Substitutions in a minibinder against a metal-dependent hydrolase

The target is a metal-dependent hydrolase from Myxococcaceae.

Target sequence: MHRSRAFASPLLTSLLLVATAPLAHASSTNAPSKGSPIRATSTARATKALPAIQVTWLGHAAFEVRSPGGTRLLIDPWLKENPSTPTAWKDLARFAQEKPAAILVTHAHGDHASDVPELARVTGALVVTTGEHLRAMKIPEPQQYSVNVGGGFLVGDIQVHAVPAMHSTEPGGRPLGYVLTFADGRSLYHTGDTWLFGDMSLIQELFHPDILLLATGGGRWAMGPDAAALAVRKYFRPSLIIPMHYGTFEPLSTEAQVRAAFQADRRVRFLTPGEQTAL

Starting binder sequence: MSLEELEREIDRIYFRIEDIFMMVFGSKEAGTKLGNAAHRAWKSFEKGEEVDEELLKEVEEAIEKARGHVEEEYVELAERLVERLREYNRRR

Predicted complex (target, then binder):
Amino acid sequence: MHRSRAFASPLLTSLLLVATAPLAHASSTNAPSKGSPIRATSTARATKALPAIQVTWLGHAAFEVRSPGGTRLLIDPWLKENPSTPTAWKDLARFAQEKPAAILVTHAHGDHASDVPELARVTGALVVTTGEHLRAMKIPEPQQYSVNVGGGFLVGDIQVHAVPAMHSTEPGGRPLGYVLTFADGRSLYHTGDTWLFGDMSLIQELFHPDILLLATGGGRWAMGPDAAALAVRKYFRPSLIIPMHYGTFEPLSTEAQVRAAFQADRRVRFLTPGEQTAL
Amino acid sequence: MSLEELEREIDRIYFRIEDIFMMVFGSKEAGTKLGNAAHRAWKSFEKGEEVDEELLKEVEEAIEKARGHVEEEYVELAERLVERLREYNRRR
């Protein structure tokens, strides 16, 4: 109906935000008002570890990501027919009990998106992708969250940006990558399927991704391991590189080929599908 | 057709199978198994080897499991691939 008051009229933007940083990123519900300061006693102060980001690779391009604050996302959740997905994760009904705040979809290919309509029904979660793709999947209107390349939005305590990807998608508008920025300023970039491209330098400039979930599938289909290694060297400065989208099908690159391309780069970590990983 | 023409036809058939497999049917188990079997047979051919009859039988078994579960064109392409690879084995 009306835009909520969060969508302020243009006339008022200049007035009032004068006093403060205009980007008080401020989902008003994001205040860390939690009454759980884990405070040390008076005698000794324990050094508190940095809050963990939890990442579970579910095979291929499928991931579950949990922020330190508990916001949970699914990304490209192709699970039921995914040969790499552990059996415990193939029963989509499990997500009725473990509902994500949103399902992010990079593009329309079946090896990324084919379980999304059923997951939307089971979970009631928002589905985030282009409007063209949401319509093609027949996602119920209350669950549709349409974005375009460059769009930014908040899910729980995770700032999400849709970024370019150099791939195909049909139907579905444009293929996307996603950058997740956590409350502590760390960022995670899920490339989706993509070739390397010059504007990756702008993704680095704007978002400085610390963690890459990086497509390395190769063949006729996308960026292979050597090109992916070049993309990282040329455009990014991550602390952690997690290869994905390899080995699922026989025409794709193998883990051995990916390891060889990265030449023992210590930032590279190969995950096991189903393994929850604290980052 | 010449042996060269046969070889090019084998490549065309396999690449069409791979297109379907990777773009349309890769999300279905039966389609994935057929595409993987076809890939293994084609890789043997690509290396210049005689394609082992056991590999060709694996494709045929995958065809039977995929029949009725994938598009008819995909099954027909796989059947043609096996036929052409057997012809190649005879003529090489």
């Amino acid at each position: 109906m009306h835009r909520s008051r969060a969508f302020a009229s243009p006339l008022l933007t200049s007035l009032l935000l004068v006093a403060t940083a205009p980007l008080a990123h401020a989902s008003s519900t994001n205040a860390p008002s939690k009454g759980s300061p884990i405070r040390a006693t008076s005698t000794a102060r324990a050094t508190k570890a940095l809050p963990a980001i939890q990442v579970t690779w579910l095979g291929h391009a499928a991931f579950e990501v949990r922020s330190p604050g508990g916001t949970r996302l699914l990304i490209d959740p192709w699970l039921k027919e995914n040969p790499s997905t552990p059996t415990a994760w193939k029963d989509l009904a499990r997500f009725a009990q473990e509902k994500p705040a949103a399902i992010l979809v990079t593009h329309a290919h079946g090896d990324h998106a084919s379980d999304v309509p059923e997951l939307a029904r089971v979970t009631g979660a928002l589905v985030v992708t282009t409007g063209e793709h949401l319509r093609a999947m027949k996602i119920p209107e209350p669950q549709q969250y349409s974005v375009n390349v460059g769009g930014g939005f908040l899910v729980g305590d995770i700032q999400v940006h849709a970024v370019p990807a150099m791939h195909s998608t049909e139907p579905g508008g444009r293929p996307l990558g996603y950058v997740l920025t956590f409350a502590d300023g760390r960022s995670l970039y899920h490339t989706g399927d993509t070739w390397l491209f010059g504007d990756m330098s702008l993704i680095q400039e704007l978002f400085h991704p610390d963690i890459l979930l990086l497509a390395t599938g190769g063949g006729r289909w996308a960026m292979g391991p050597d090109a992916a290694a070049l993309a990282v060297r040329k455009y990014f400065r991550p602390s952690l590189i997690i290869p994905m989208h390899y080995g699922t099908f026989e025409p794709l690159s193998t883990e051995a080929q990916v390891r060889a391309a990265f030449q023992a780069d210590r930032r590279v970590r190969f995950l096991t599908p189903g393994e929850q990983t604290a980052l | 057709m010449s042996l060269e023409e046969l070889e090019r036809e084998i490549d065309r058939i396999y690449f069409r199978i791979e297109d379907i497999f990777m773009m349309v049917f890769g999300s279905k188990e039966a389609g994935t198994k057929l595409g993987n079997a076809a890939h293994r047979a084609w890789k043997s051919f690509e290396k210049g080897e005689e394609v082992d009859e056991e590999l060709l039988k694996e494709v045929e078994e995958a065809i039977e499991k995929a029949r009725g579960h994938v598009e008819e064109e995909y099954v027909e392409l796989a059947e043609r691939l096996v036929e052409r690879l057997r012809e190649y084995n005879r003529r090489r």

All structures here are modeled, and the effects on binding are predictions that no experiment has tested.

The first variant, F21L + M22E + M23E, is computed to be strongly unfavorable compared with the starting design, which remains the reference. In that design, binder F21, M22 and M23 on helix 1 together cover a nonpolar patch of target W221, F249, P251 and L252. The variant cannot be placed reliably on the target. Burying carboxylates against this patch would plausibly cost them their hydration with little in return, though the substitutions are not tested separately here.

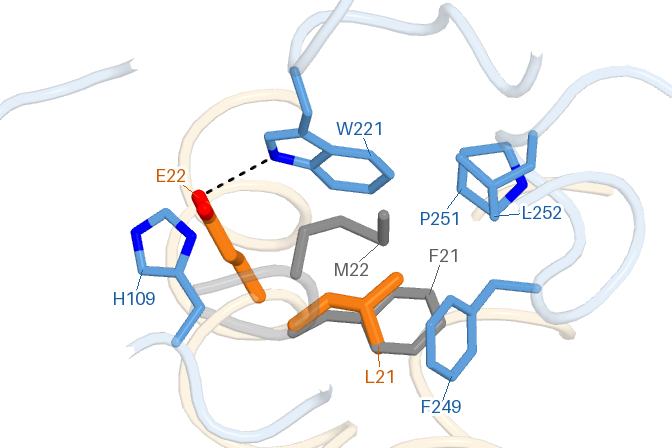
Binder M22E and F21L near target H109, W221, F249, P251 and L252, with old side chains in gray, new ones in orange and target residues in blue. These views use one predicted model apiece and draw its polar contacts as dashes; the text goes by what most predictions agree on, which may be fewer bonds.

H39F is computed to be favorable and becomes the reference. On helix 2, the phenylalanine lies against target E250 and P251, just as the histidine does, and binder M22 gains contact with P251. Aromatic rings often stack well on proline, so the likely benefit is a less polar ring meeting the same partners.

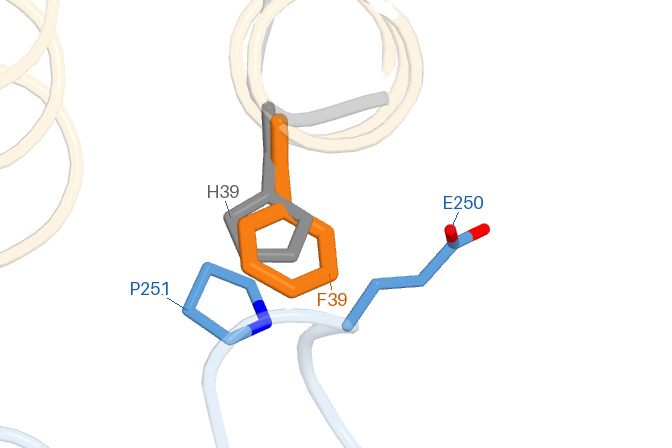
Binder H39F beside target E250 and P251.

For E18Q + F39W + R40H, the computed effect is strongly unfavorable. In the reference, binder E18 forms a salt bridge with target R220, binder R40 forms one with target E250, and binder F39 touches E250 and P251. The variant has no dependable binding geometry. Glutamine and a mostly uncharged histidine would give up those charge pairs, and tryptophan may be too bulky, but any of these could be responsible.

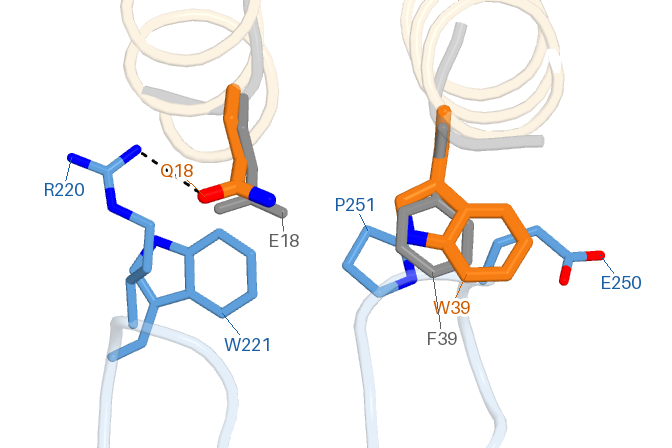
Binder E18Q and F39W with target R220, W221, E250 and P251.

V24K + S27A + T32Y is computed to be favorable, and all three substitutions are carried forward. The binder shifts on the target. Where T32 on helix 2 touches only target F249, the longer tyrosine also reaches P83 and hydrogen bonds to the backbone of E81. In the binder's loop, A27 keeps the serine's contacts with target W78 and G110 and adds a hydrogen bond from its backbone to W78. Position 24 has no steady contact before or after. The tyrosine's reach is an appealing explanation, but the gain belongs to the set.

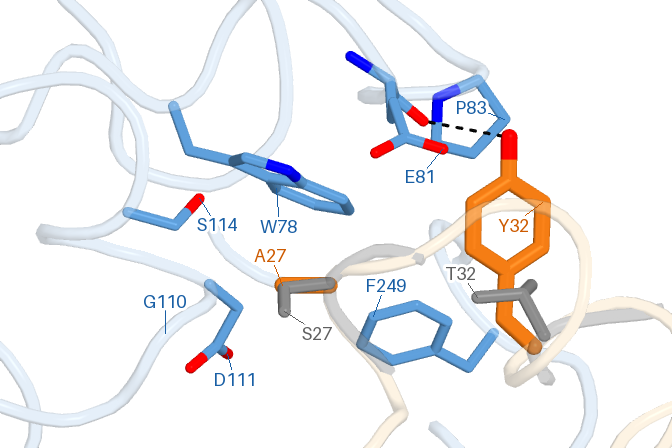
Binder S27A and T32Y among target W78, E81, P83, G110 and F249.

With F15L + F25D + R84K, the prediction is strongly unfavorable. Binder F15 on helix 1 rests against target R220 in the reference, while F25 in the loop and R84 on helix 4 have no lasting target contact. The variant's placement is uncertain, and the contacts do not explain so large a loss.

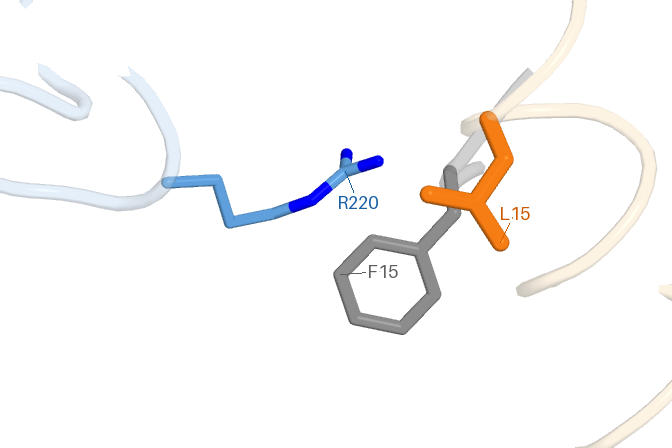
Binder F15L near target R220, with the variant superimposed on the earlier design's pose.

F15L alone is computed to be neutral, and the reference keeps F15. Leucine still lies against target R220, and its backbone makes a hydrogen bond to that residue. An aromatic ring therefore seems dispensable here, and the preceding loss probably involves F25D, R84K or the combination.

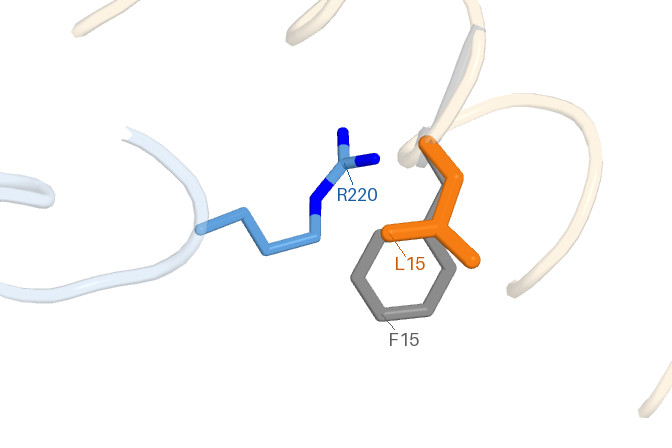
Binder F15L beside target R220.

The variant F15W + M22W + Y32K is computed to be strongly unfavorable. In the reference, binder F15 meets target R220, binder M22 sits against target W221, F249 and P251, and binder Y32 engages target E81, P83 and F249. No trustworthy arrangement emerges for the variant. The tryptophans may crowd the interface, and lysine puts a charge where a ring covers nonpolar surface, but their shares cannot be separated here.

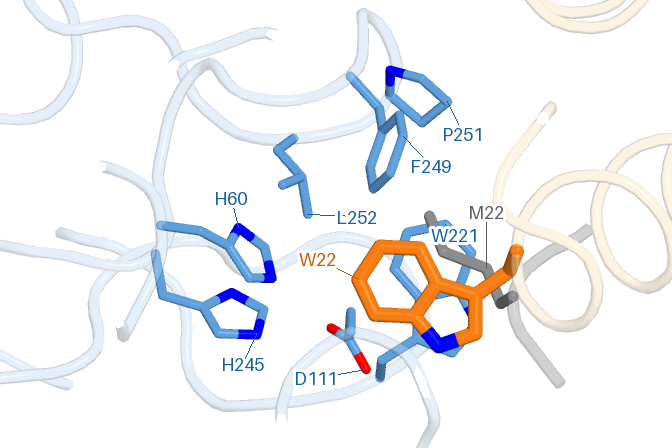
Binder M22W with target D111, W221, F249, P251 and L252 among the surrounding residues.

F15L + K47E + E76S comes out as neutral in the prediction and is not kept. L15 again touches target R220 and hydrogen bonds to it through the backbone. Binder position 47 on helix 2, previously without a steady partner, now meets target H2, and the backbone of binder F45 bonds to target R3. Position 76 on helix 4 stays out of contact. These added contacts with the target's N-terminal end bring no evident net benefit.

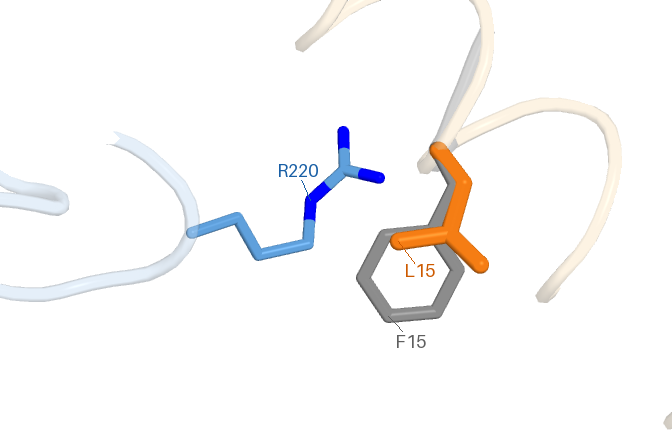
Binder F15L next to target R220, with the old binder superimposed on the new pose.

On its own, Y32E is computed to be strongly unfavorable. Glutamate still touches target P83 and F249 but lacks the tyrosine's hydrogen bond to the E81 backbone. The binder shifts, and although its F25 gains contact with target D111, its A27 loses hold of target W78 and G110. A carboxylate probably suits this nonpolar spot near an acidic residue poorly, and the disruption extends beyond the substituted position.

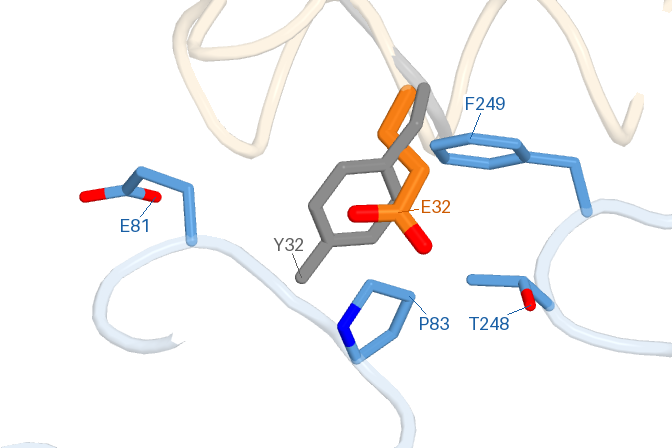
Binder Y32E near target E81, P83, T248 and F249, with the old binder overlaid on the new pose.

M22N + N36W + R40Y also has a strongly unfavorable computed effect. The reference uses binder M22 to cover target W221, F249 and P251, while binder N36 hydrogen bonds to the backbone of target E250 and binder R40 pairs with its charge. The variant cannot be positioned with confidence. A short polar residue on the nonpolar patch and the removal of the polar grip on E250 are both plausible causes.

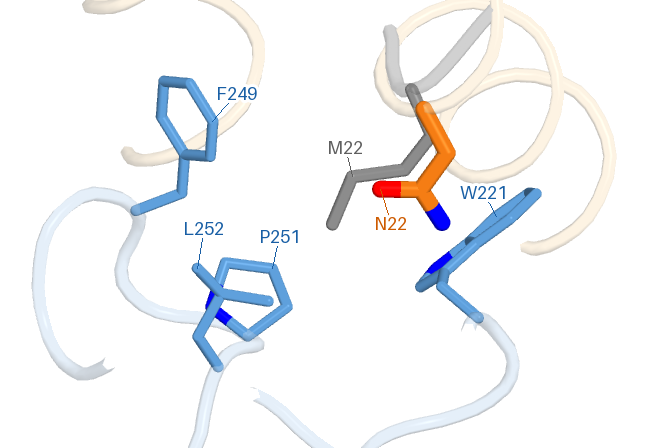
Binder M22N near target W221, F249, P251 and L252, with the variant overlaid on the earlier design's pose.

V75I is computed to make no appreciable difference, so the reference stands. Neither valine nor isoleucine at this helix 4 position has a steady target contact, which fits a conservative change away from the interface.

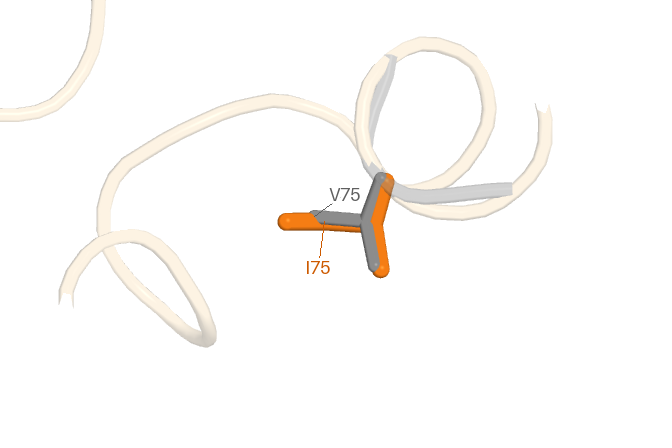
Binder V75I, with the old binder overlaid on the new pose and no target residue near enough to draw.

I20L + F21L + F25D is computed to be favorable and becomes the reference. L21 keeps the phenylalanine's contacts with target F249 and P251, while positions 20 and 25 have no steady target contact in either design. Elsewhere, binder M23 gains contact with target H109 and a backbone-to-backbone hydrogen bond with G110. Binder E29 no longer has its charge close to that of target E81, though binder Y32 loses its hydrogen bond to E81. The substitutions may act indirectly, by letting the end of helix 1 and the loop settle differently. Both F21L and F25D appear in strongly unfavorable variants above, so a poor combination does not rule out each of its members.

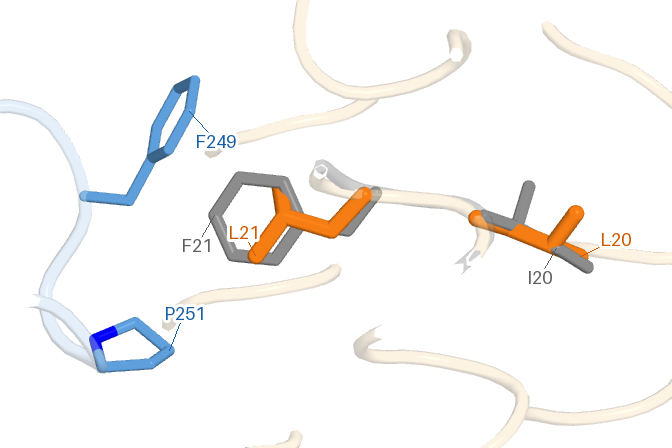
Binder F21L and I20L with target F249 and P251, the old binder being superimposed on the new pose.

For E7R + K24L + E29K, the computed result is strongly unfavorable. In the reference, binder E7 on helix 1 has no steady partner, K24 only grazes target G110, and the backbone of E29 hydrogen bonds to target E81. A lysine near E81 might look attractive, yet the variant yields no reliable complex. The old contacts offer little explanation, since a backbone bond need not depend on the side chain.

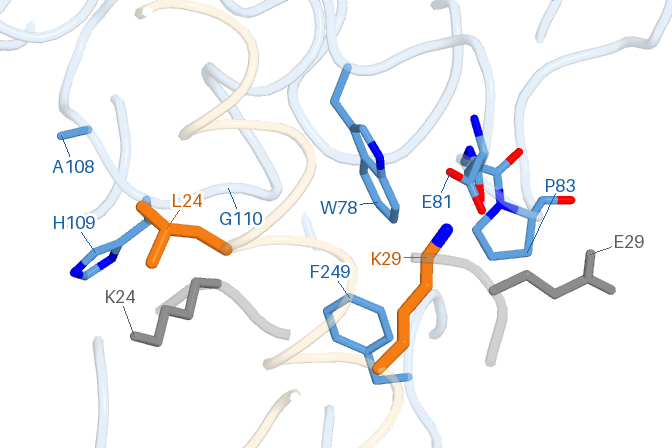
Binder E29K and K24L near target W78, E81, H109 and G110, with the variant placed on the earlier design's pose.

F15L + L21R + E46N is computed to be strongly unfavorable. Where L21 touches target F249 and P251, arginine touches W221 and P251. Binder M22 loses target F249 and L252, and binder M23 loses its backbone bond to target G110. Position 15 stays against target R220 without its hydrogen bond. A new contact from binder N46 to target R5 and the return of the Y32 hydrogen bond do not compensate. Since F15L is neutral in an earlier reference, the charge introduced at the nonpolar patch is the leading suspect, though it is not isolated.

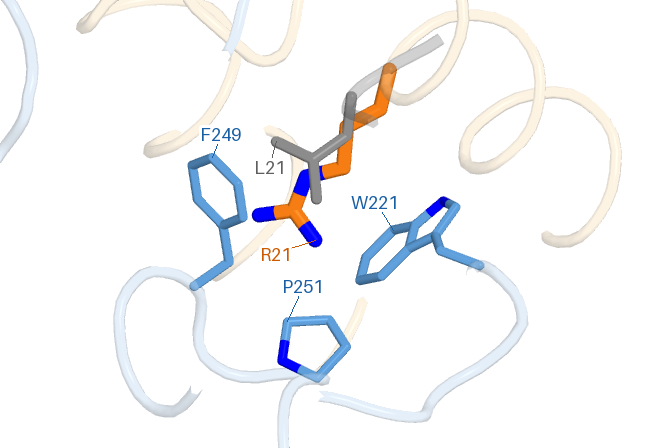
Binder L21R beside target W221, F249 and P251.

The computed effect of D19W + M23Y + N36W is strongly unfavorable as well. Binder D19 forms a salt bridge with target R220, whereas W19 finds no steady partner. Y23 stays against target H109 and hydrogen bonds to S168, but lacks the backbone bond to G110. W36 spreads over target P83, F249 and E250 while giving up the asparagine's bond to the E250 backbone. Binder L21 and M22 also lose target P251 and L252, respectively. Added aromatic surface seems a poor trade for these well-placed interactions.

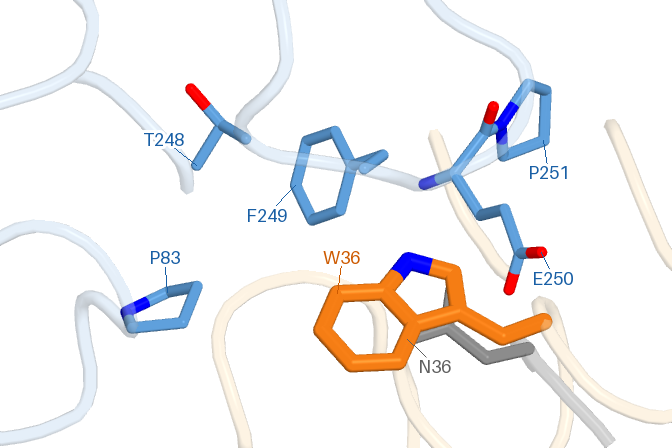
Binder N36W among target P83, T248, F249, E250 and P251.

A27M is computed to be unfavorable. Alanine in the binder's loop touches target G110 and hydrogen bonds through its backbone to W78. Methionine reaches target W78, G110, D111 and F249, but that hydrogen bond disappears, as does the one between binder M23 and target G110. A small side chain probably lets the loop approach closely enough for its backbone to bond.

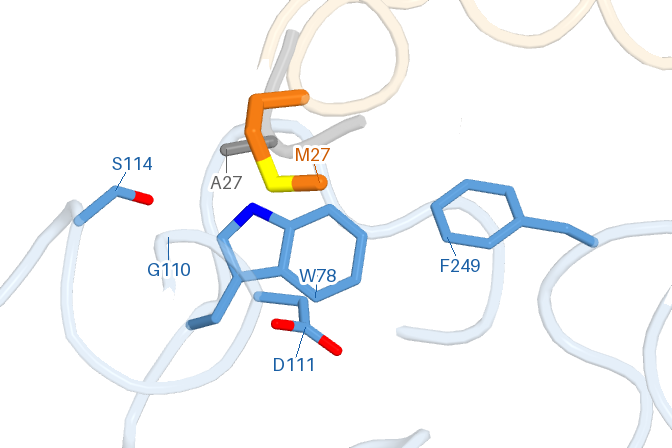
Binder A27M with target W78, G110, D111, S114 and F249.

M22W, taken alone, is computed to be unfavorable, and methionine stays. Both side chains contact target W221, F249 and L252, so the partners alone do not explain the difference. Flexible methionine may fit this surface more comfortably than a large, rigid indole.

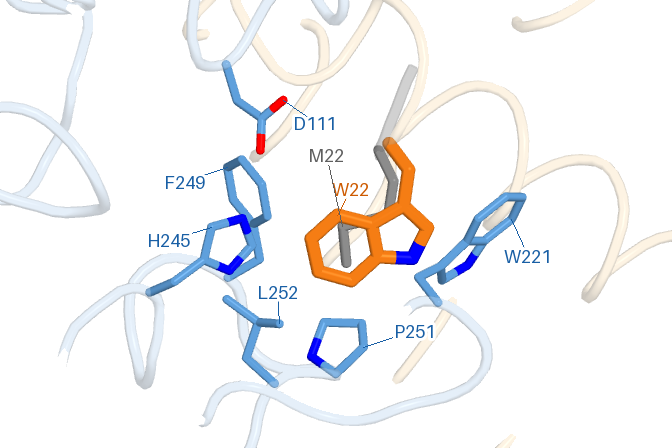
Binder M22W amid target D111, W221, H245, F249, P251 and L252.

The best design overall carries I20L + F21L + V24K + F25D + S27A + T32Y + H39F. It is computed to be far more favorable than the start, and its interface is modeled with confidence.

Final binder sequence: MSLEELEREIDRIYFRIEDLLMMKDGAKEAGYKLGNAAFRAWKSFEKGEEVDEELLKEVEEAIEKARGHVEEEYVELAERLVERLREYNRRR

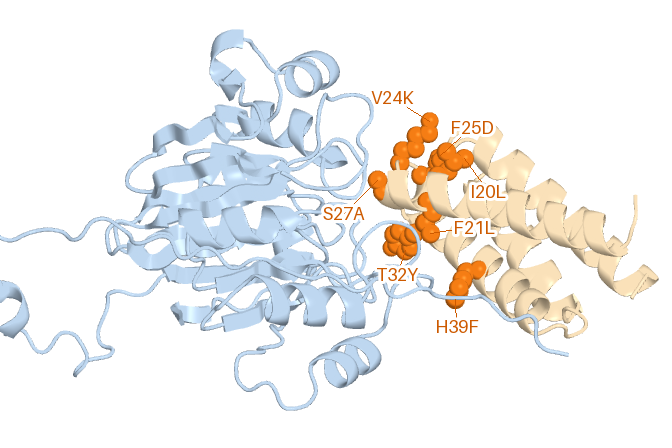
The whole final complex, with the target in pale blue, the binder in pale orange and side chains that differ from the start as orange spheres.

The predictions favor a binder that covers target W221, F249, P251 and L252 with nonpolar side chains: leucine or phenylalanine at binder position 21, and methionine in preference to tryptophan at 22. On helix 2, they favor phenylalanine at 39 against target E250 and P251, and tyrosine at 32 against target P83 and F249. A small residue at binder position 27, together with M23, goes with backbone hydrogen bonds to target W78 and G110.

Around this center, the favored designs keep complementary polar groups: binder E18 and D19 pair with target R220, and binder N36 and R40 hold target E250. These are changed only in combinations, so their individual importance is inferred. Binder position 15 accepts phenylalanine or leucine against R220. The predictions argue against glutamate at 32, a long side chain at 27 and, less directly, charges at 21 to 23 or bulky aromatics in place of the salt bridges and hydrogen bonds, even when the larger residue touches more of the target.